The nanobody in this run covered a largely helical, hydrophobic surface of a heme NO-binding domain-containing protein from Arcobacteraceae, along with the neighboring loops and the N-terminus. All structures and binding effects described here were computed rather than measured.

Target sequence: MRGVIFTEMIEFVEEALGYEVADKMIEKAHLDNGGAFSQGGNYPFDQMVKMLTALSEITGKPPHELLFIFGEHLFSILVKLYGKDIKNAGSALDFIDSVEEYVHVEVKKLYPDADLPKFTTEEKDENHLVLVYESNKKLESFAKGLITACGKFFNEPLNVNDEIINETPHQVRFTITRV

Starting nanobody: QVQLQESGGGLVQAGGSLRLSCAASGNIRFLFEMGWYRQAPGKERELVASIFVNGGIDYADSVKGRFTISRDNAKNTVYLQMNSLKPEDTAVYYCAAENFLLLIIYFPPDDALLYWGQGTQVTVSS

In silico complex, binder last:
Amino acid sequence: MRGVIFTEMIEFVEEALGYEVADKMIEKAHLDNGGAFSQGGNYPFDQMVKMLTALSEITGKPPHELLFIFGEHLFSILVKLYGKDIKNAGSALDFIDSVEEYVHVEVKKLYPDADLPKFTTEEKDENHLVLVYESNKKLESFAKGLITACGKFFNEPLNVNDEIINETPHQVRFTITRV
Amino acid sequence: QVQLQESGGGLVQAGGSLRLSCAASGNIRFLFEMGWYRQAPGKERELVASIFVNGGIDYADSVKGRFTISRDNAKNTVYLQMNSLKPEDTAVYYCAAENFLLLIIYFPPDDALLYWGQGTQVTVSS
Repeated sequence: MRGVIFTEMIEFVEEALGYEVADKMIEKAHLDNGGAFSQGGNYPFDQMVKMLTALSEITGKPPHELLFIFGEHLFSILVKLYGKDIKNAGSALDFIDSVEEYVHVEVKKLYPDADLPKFTTEEKDENHLVLVYESNKKLESFAKGLITACGKFFNEPLNVNDEIINETPHQVRFTITRV
Repeated sequence: QVQLQESGGGLVQAGGSLRLSCAASGNIRFLFEMGWYRQAPGKERELVASIFVNGGIDYADSVKGRFTISRDNAKNTVYLQMNSLKPEDTAVYYCAAENFLLLIIYFPPDDALLYWGQGTQVTVSS
């Protein structure tokens, strides 16, 4: 996992919950580097799990709720940096659908032989989008956070339902409906 | 679809300077990190310097104070100014770039999803 994801998480907790909560999270997580992430570094995914577990214990919020909130936060960063490119899609559902084709093209080029996470569009119309996400990580709540924030950015509230449709490999169907 | 083109490598005497350039072209939407990695013979590829669209900069400890990374976002070009070069800096230098959209969608990628240039040789003679 790239170090920038860790630094954004720590900065988000500092901004949303204060420096004391962020310091307690880092102390309780027992991170290998003591929280000294560099943006360009690569770190094991279990270090993020340790941070989320610590934050869950401090806040009393379940990890899936924290993942949802963090997904919303990362989308807000995407908007700050690339909002014009996102807005050019015209709607939230069109942007989310365009991500599937973009990811398919770019990931296949970078890692032609790798067994990487997959997105597949099953159904799309003006008010509905159905996606299947396949990953070895259980990040449905994080993906729901990204999708929900996308709807808010376009001023198009979205209802997002997730359903586990297979366990090995882990596959989740997202049914995204314009409210 | 992103293509990275390095230039500015070569042979230089110890204590000398070189400036590397890397231009990104193709589907450059959502480029976030651009940076330099190097690989010396018989060693693993290592980070030298990275620069982020948000203005963040990372350096390897071995190059701090000697190397300066900068970025021209309008040209999608990253530069590495290498001063006070040492024989230990001899390596193939690779430009790399990362896409923020891919980074957050493959959260957490098991490996970094980096675009790579072809590399440029830097040789520092004693």

Residues are numbered sequentially along each chain, without an antibody numbering scheme. Mutations are always in the binder. Each round was built on, and compared with, the best design so far, called the working design.

## Round 1: F52Y/F100Q/L103Q

With F52Y/F100Q/L103Q, predicted binding was greatly reduced. In CDR3, Phe100 had lain against target Ile77, Leu78 and Tyr82, and Leu103 against target Arg2 and Ile5. Both glutamines only grazed the target, while Tyr52 in CDR2 added a hydrogen bond to the target's Gly40 backbone. Polar amides probably suited these hydrophobic sites poorly, though no mutation was tested alone. The starting nanobody remained the working design.

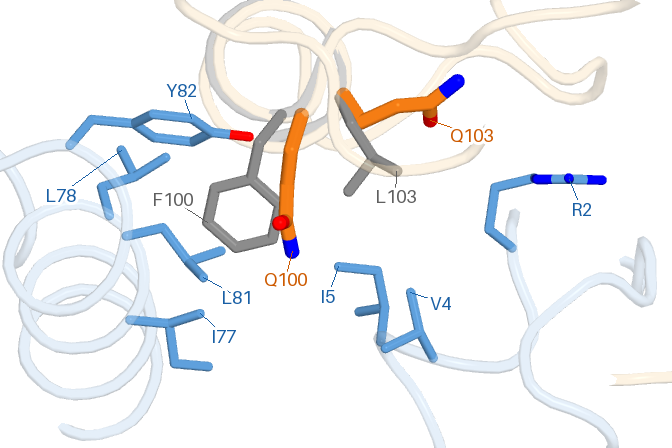
F100Q/L103Q near target Arg2, Ile5, Leu78 and Tyr82, with old side chains in gray, new ones in orange and target residues in blue. Dashes in these pictures mark polar contacts in a single prediction; the discussion ignores those that don't recur across predictions.

## Round 2: V53A

V53A improved predicted binding. Val53 in CDR2 had only brushed target Leu81 and Tyr82, whereas alanine settled against Leu81. The smaller side chain may have let the loop sit closer. V53A entered the working design.

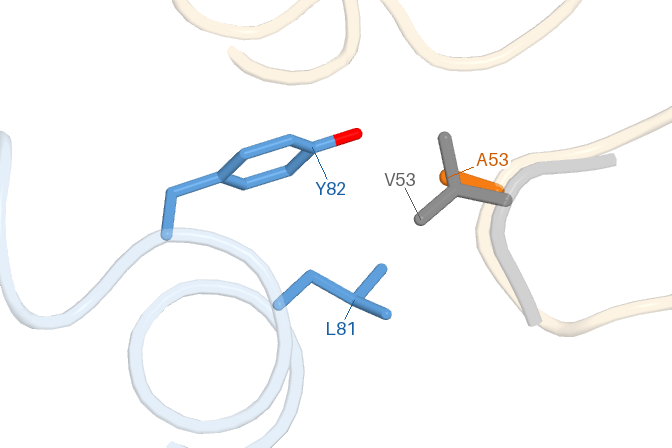
V53A beside target Leu81 and Tyr82.

## Round 3: F30L

F30L ranked far lower. Phe30 in CDR1 had reached across target Leu78, Tyr82 and Asp85, and of these leucine retained only Tyr82. Binder Leu101 also lost contact with target Tyr102. Since leucine is hydrophobic too, the site probably depended on the size and flat face of the ring. Phe30 stayed.

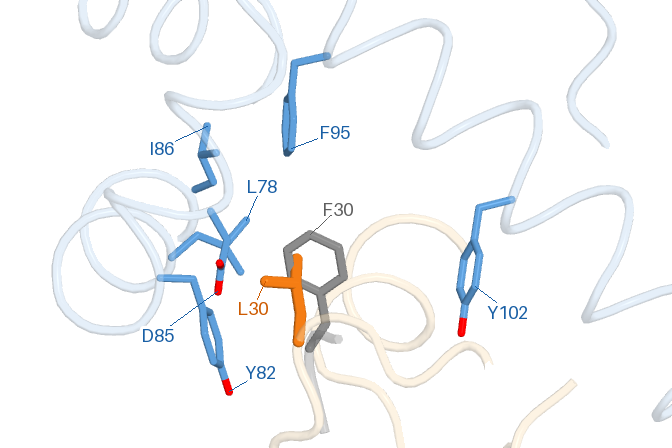
F30L among target Leu78, Tyr82, Asp85 and Phe95.

## Round 4: F107M/A112P

Predicted binding was essentially unchanged by F107M/A112P, both in CDR3. Methionine preserved the phenylalanine's contacts with target Met1, Ile5 and Phe142 but missed Leu139. Pro112 kept the backbone hydrogen bond to target Tyr111 and traded packing against that residue for Arg2 and Asn42. These exchanges may have been roughly even, and neither mutation was adopted here.

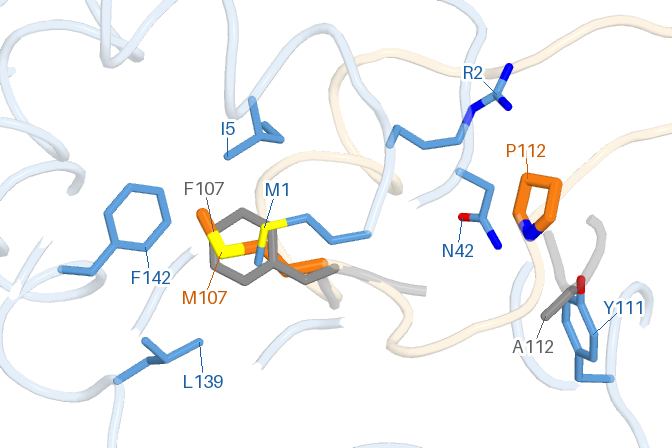
F107M/A112P with target Met1, Arg2, Ile5, Asn42, Tyr111 and Phe142.

## Round 5: I105P

The I105P variant ranked about level with the working design. Ile105 in CDR3 had made a backbone hydrogen bond to target Tyr133, while proline instead nestled against Met1, Ile5 and Phe142. Elsewhere, binder Phe30 and Phe100 gained hydrophobic contacts, and Ala53 and Tyr106 lost some. The changes apparently balanced, and Ile105 was retained.

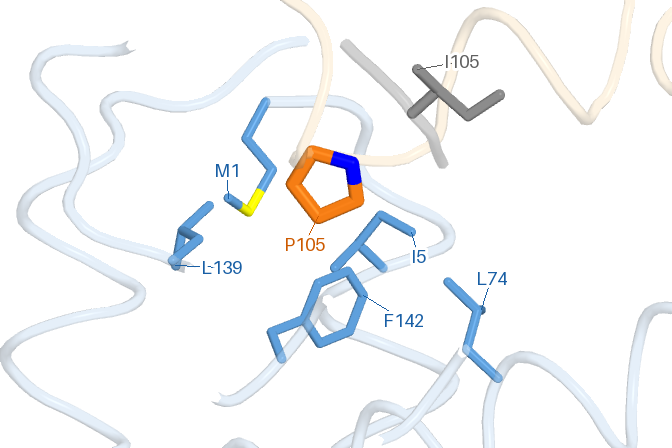
I105P near target Met1, Ile5 and Phe142, with the old binder laid onto the new pose.

## Round 6: F30L/I105L/L113E

F30L/I105L/L113E was expected to be a much weaker binder. Leu30 again held only target Tyr82. In CDR3, Leu105 lost the backbone hydrogen bond to target Tyr133 and made only glancing contacts. Glu113 rested against target Leu110 and Tyr111 but lacked the leucine's backbone hydrogen bond to Tyr111. F30L alone had caused a large drop, so it could account for this one without implicating the others. The set was discarded.

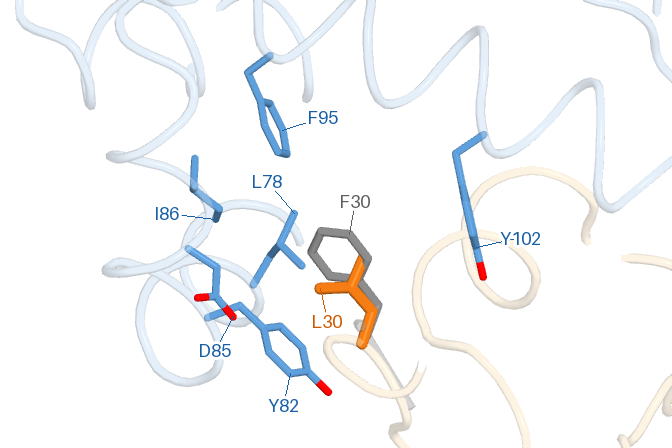
F30L with target Leu78, Tyr82, Asp85 and Phe95.

## Round 7: D58E/F107M

Predicted affinity was higher with D58E/F107M. Asp58 in CDR2 had hydrogen-bonded to the target's Gly40 backbone. The longer glutamate bonded to the backbones of both Gln39 and Gly40 and leaned against Ser38 and Gln39. Met107 again gave up target Leu139, while binder Pro108 gained a backbone hydrogen bond with target Met1. Glutamate's reach is a plausible contributor, especially as F107M had brought no gain alongside A112P, but it was not isolated. Both mutations were carried forward.

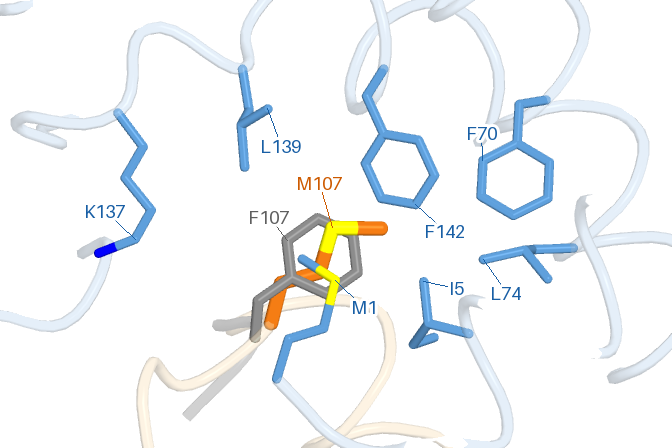
F107M among target Met1, Ile5, Leu139 and Phe142.

## Round 8: P109A/L114F/Y115F

P109A/L114F/Y115F, all in CDR3, was predicted to bind better. Ala109 kept the proline's backbone hydrogen bond with target Met1, and Phe115 lay against target Leu110 as the tyrosine had. Leu114 had scarcely met the target, but Phe114 made a backbone hydrogen bond to Tyr111. Binder Leu101 and Ile104 gained target Phe95 and Phe142, respectively, while Ala53 lost its packing and Pro108 and Ala112 lost backbone hydrogen bonds. The loop may have seated better overall, though no single mutation could be credited. All three joined the working design.

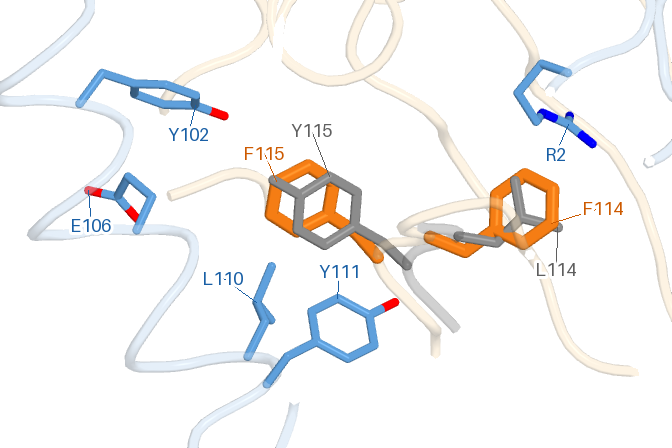
L114F/Y115F near target Arg2, Leu110 and Tyr111.

## Round 9: F32V/L101G

Predicted affinity was far lower with F32V/L101G. Phe32 in CDR1 had bridged target Val4 and Leu81, whereas valine merely skimmed Tyr82. Leu101 in CDR3 had sat against target Leu78, Phe95 and Val99, and glycine made no lasting contact. Both changes removed hydrophobic bulk, which new hydrogen bonds elsewhere apparently could not replace. Neither was kept.

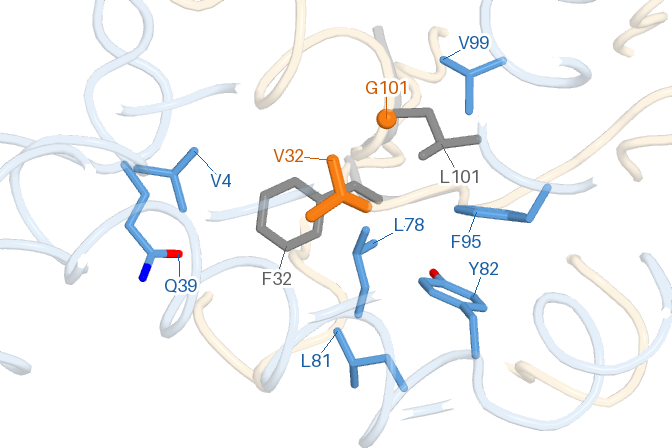
F32V/L101G with target Val4, Leu78, Leu81, Phe95 and Val99.

## Round 10: N27L/L31R/L101K

N27L/L31R/L101K was predicted to bind much worse. In CDR1, Leu27 lost the asparagine's faint contact with target Tyr102, and Arg31 preserved the backbone hydrogen bond to target Tyr82. Lys101 hydrogen-bonded to target Ser98 but gave up Leu78, Phe95 and Val99. Losing that hydrophobic packing was a likely cost, as with glycine, although position 101 was never changed alone. The working design stood.

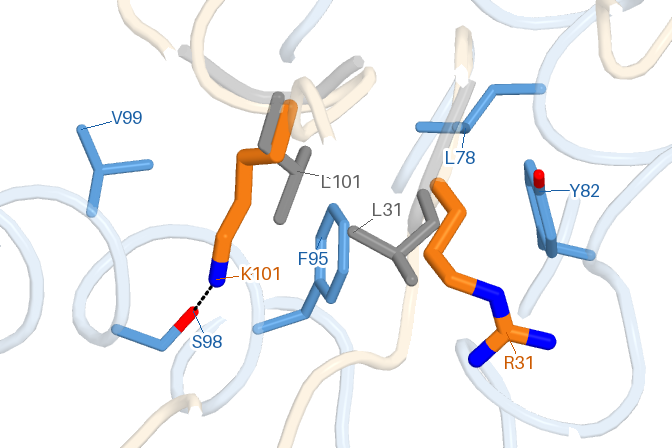
L31R/L101K near target Leu78, Tyr82, Phe95, Ser98 and Val99.

## Round 11: E58N/L103I

E58N/L103I left predicted binding about the same. Asn58 exchanged the glutamate's hydrogen bonds to the target's Gln39 and Gly40 backbones for one to Ser38. Ile103 met target Arg2, Val4 and Ile5 just as leucine had. This suggested that position 58 could engage the loop in different ways and that either branched hydrophobe fitted at 103. The pair was not adopted.

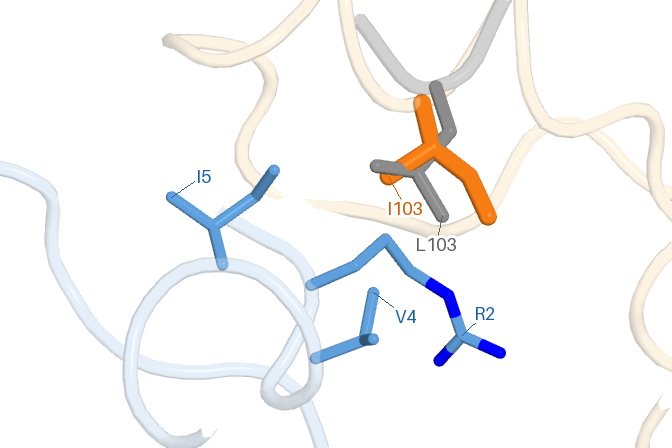
L103I against target Arg2, Val4 and Ile5.

## Round 12: M107I

With M107I, predicted affinity held steady. Isoleucine kept target Ile5 and Phe142 but lost Met1 and Leu139, while binder Pro108 gained target Pro117. The site seemed to accept hydrophobic side chains of different shapes. Met107 remained.

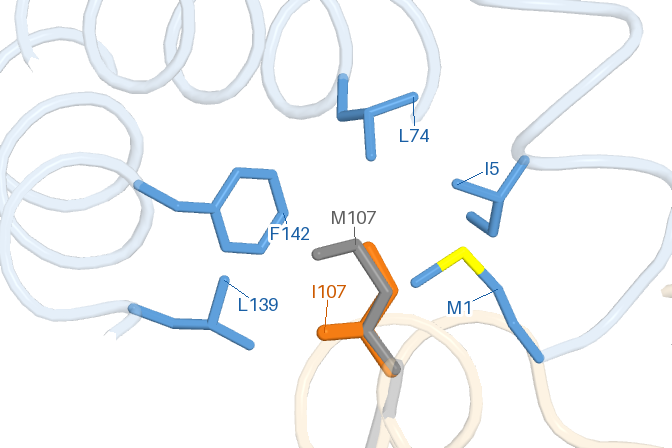
M107I among target Met1, Ile5, Leu139 and Phe142.

## Round 13: N27D/R29K

N27D/R29K, in CDR1, ranked about the same as the working design. Asp27 sat more firmly against target Tyr102 than asparagine had, and Lys29 preserved both the arginine's positive charge and its contact with target Asp85. Binder Gln1 lost its packing against target Glu106. These modest changes apparently mattered little, and the pair was left out.

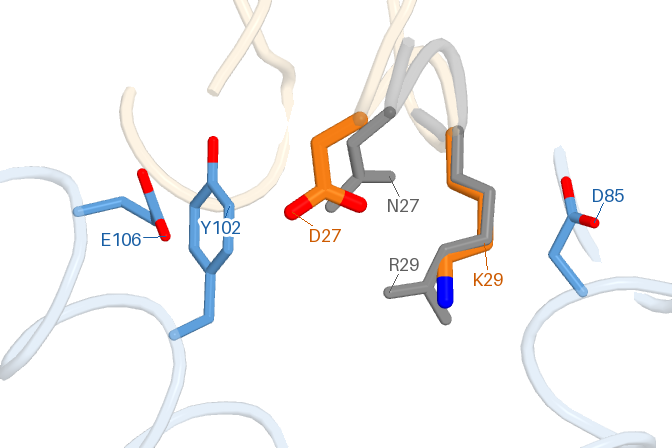
N27D/R29K near target Asp85, Tyr102 and Glu106.

## Round 14: F32L

F32L reduced predicted binding. Leucine still touched target Val4 but no longer reached Leu81. Elsewhere, binder Asn54 gained a hydrogen bond to target Glu8, and Asn99 lost packing against target Tyr102. The phenylalanine ring was probably needed to span Val4 and Leu81, consistent with valine reaching neither in round 9. Phe32 stayed.

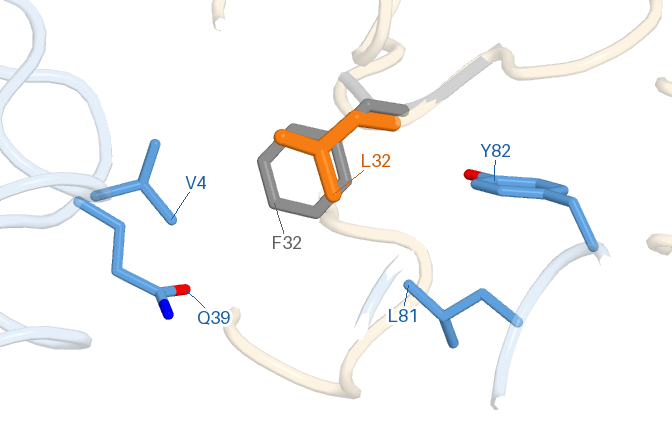
F32L with target Val4, Leu81 and Tyr82.

## Round 15: L31H/G56R

L31H/G56R was expected to be a weaker binder. His31 kept the backbone hydrogen bond to target Tyr82. Gly56 in CDR2 had only grazed target Gln39, while arginine lay against it and formed a salt bridge with Glu11. Binder Gln1 and Leu101 lost packing against target Glu106 and Phe95, respectively, but the contacts did not clearly explain the decline. Both mutations were dropped.

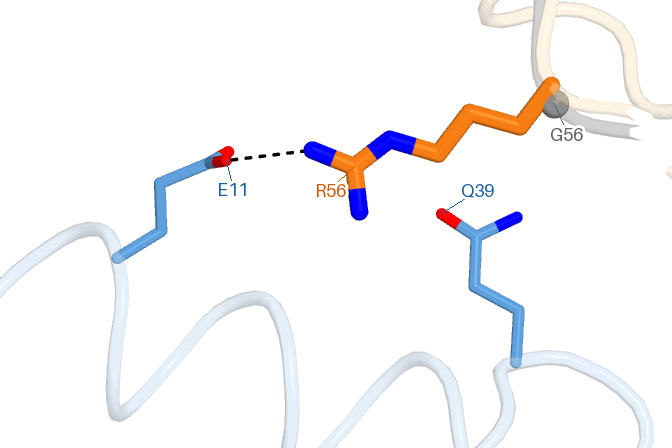
G56R beside target Glu11 and Gln39.

## The final design

The best design overall was the one from round 8, carrying V53A/D58E/F107M/P109A/L114F/Y115F. It ranked far higher than the starting nanobody, and its interface was predicted with confidence.

Final nanobody: QVQLQESGGGLVQAGGSLRLSCAASGNIRFLFEMGWYRQAPGKERELVASIFANGGIEYADSVKGRFTISRDNAKNTVYLQMNSLKPEDTAVYYCAAENFLLLIIYMPADDALFFWGQGTQVTVSS

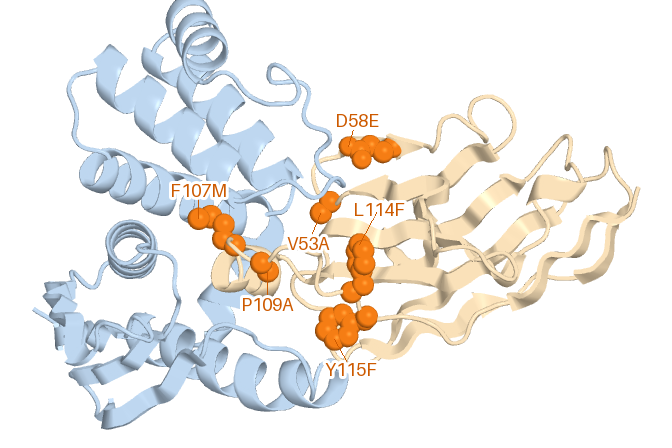
The whole final complex, with the target in pale blue, the binder in pale orange and side chains that differ from the start as orange spheres.

## What this target wants

The predictions favored broad hydrophobic coverage by CDR1 and CDR3. The clearest preferences were for binder Phe30, against target Leu78, Tyr82 and Phe95, and Phe32, between target Val4 and Leu81. Even leucine fell short at both. Combined mutations also pointed to hydrophobic side chains at binder positions 100, 101 and 103, with leucine or isoleucine at 103. Position 107, facing target Ile5 and Phe142, accepted phenylalanine, methionine or isoleucine.

Around this core, the predictions favored a small residue at 53, a polar side chain at 58 able to hydrogen-bond with the target's Ser38 to Gly40 loop, and Ala109, Phe114 and Phe115 as a set. Binder Glu33 and Glu98 formed salt bridges with target Arg2 in both the starting and final designs, but were never varied.

The changes to avoid, by these predictions, were shrinking the core side chains or making them polar or charged. New hydrogen bonds or a salt bridge did not rescue the variants that did so or guarantee a gain elsewhere.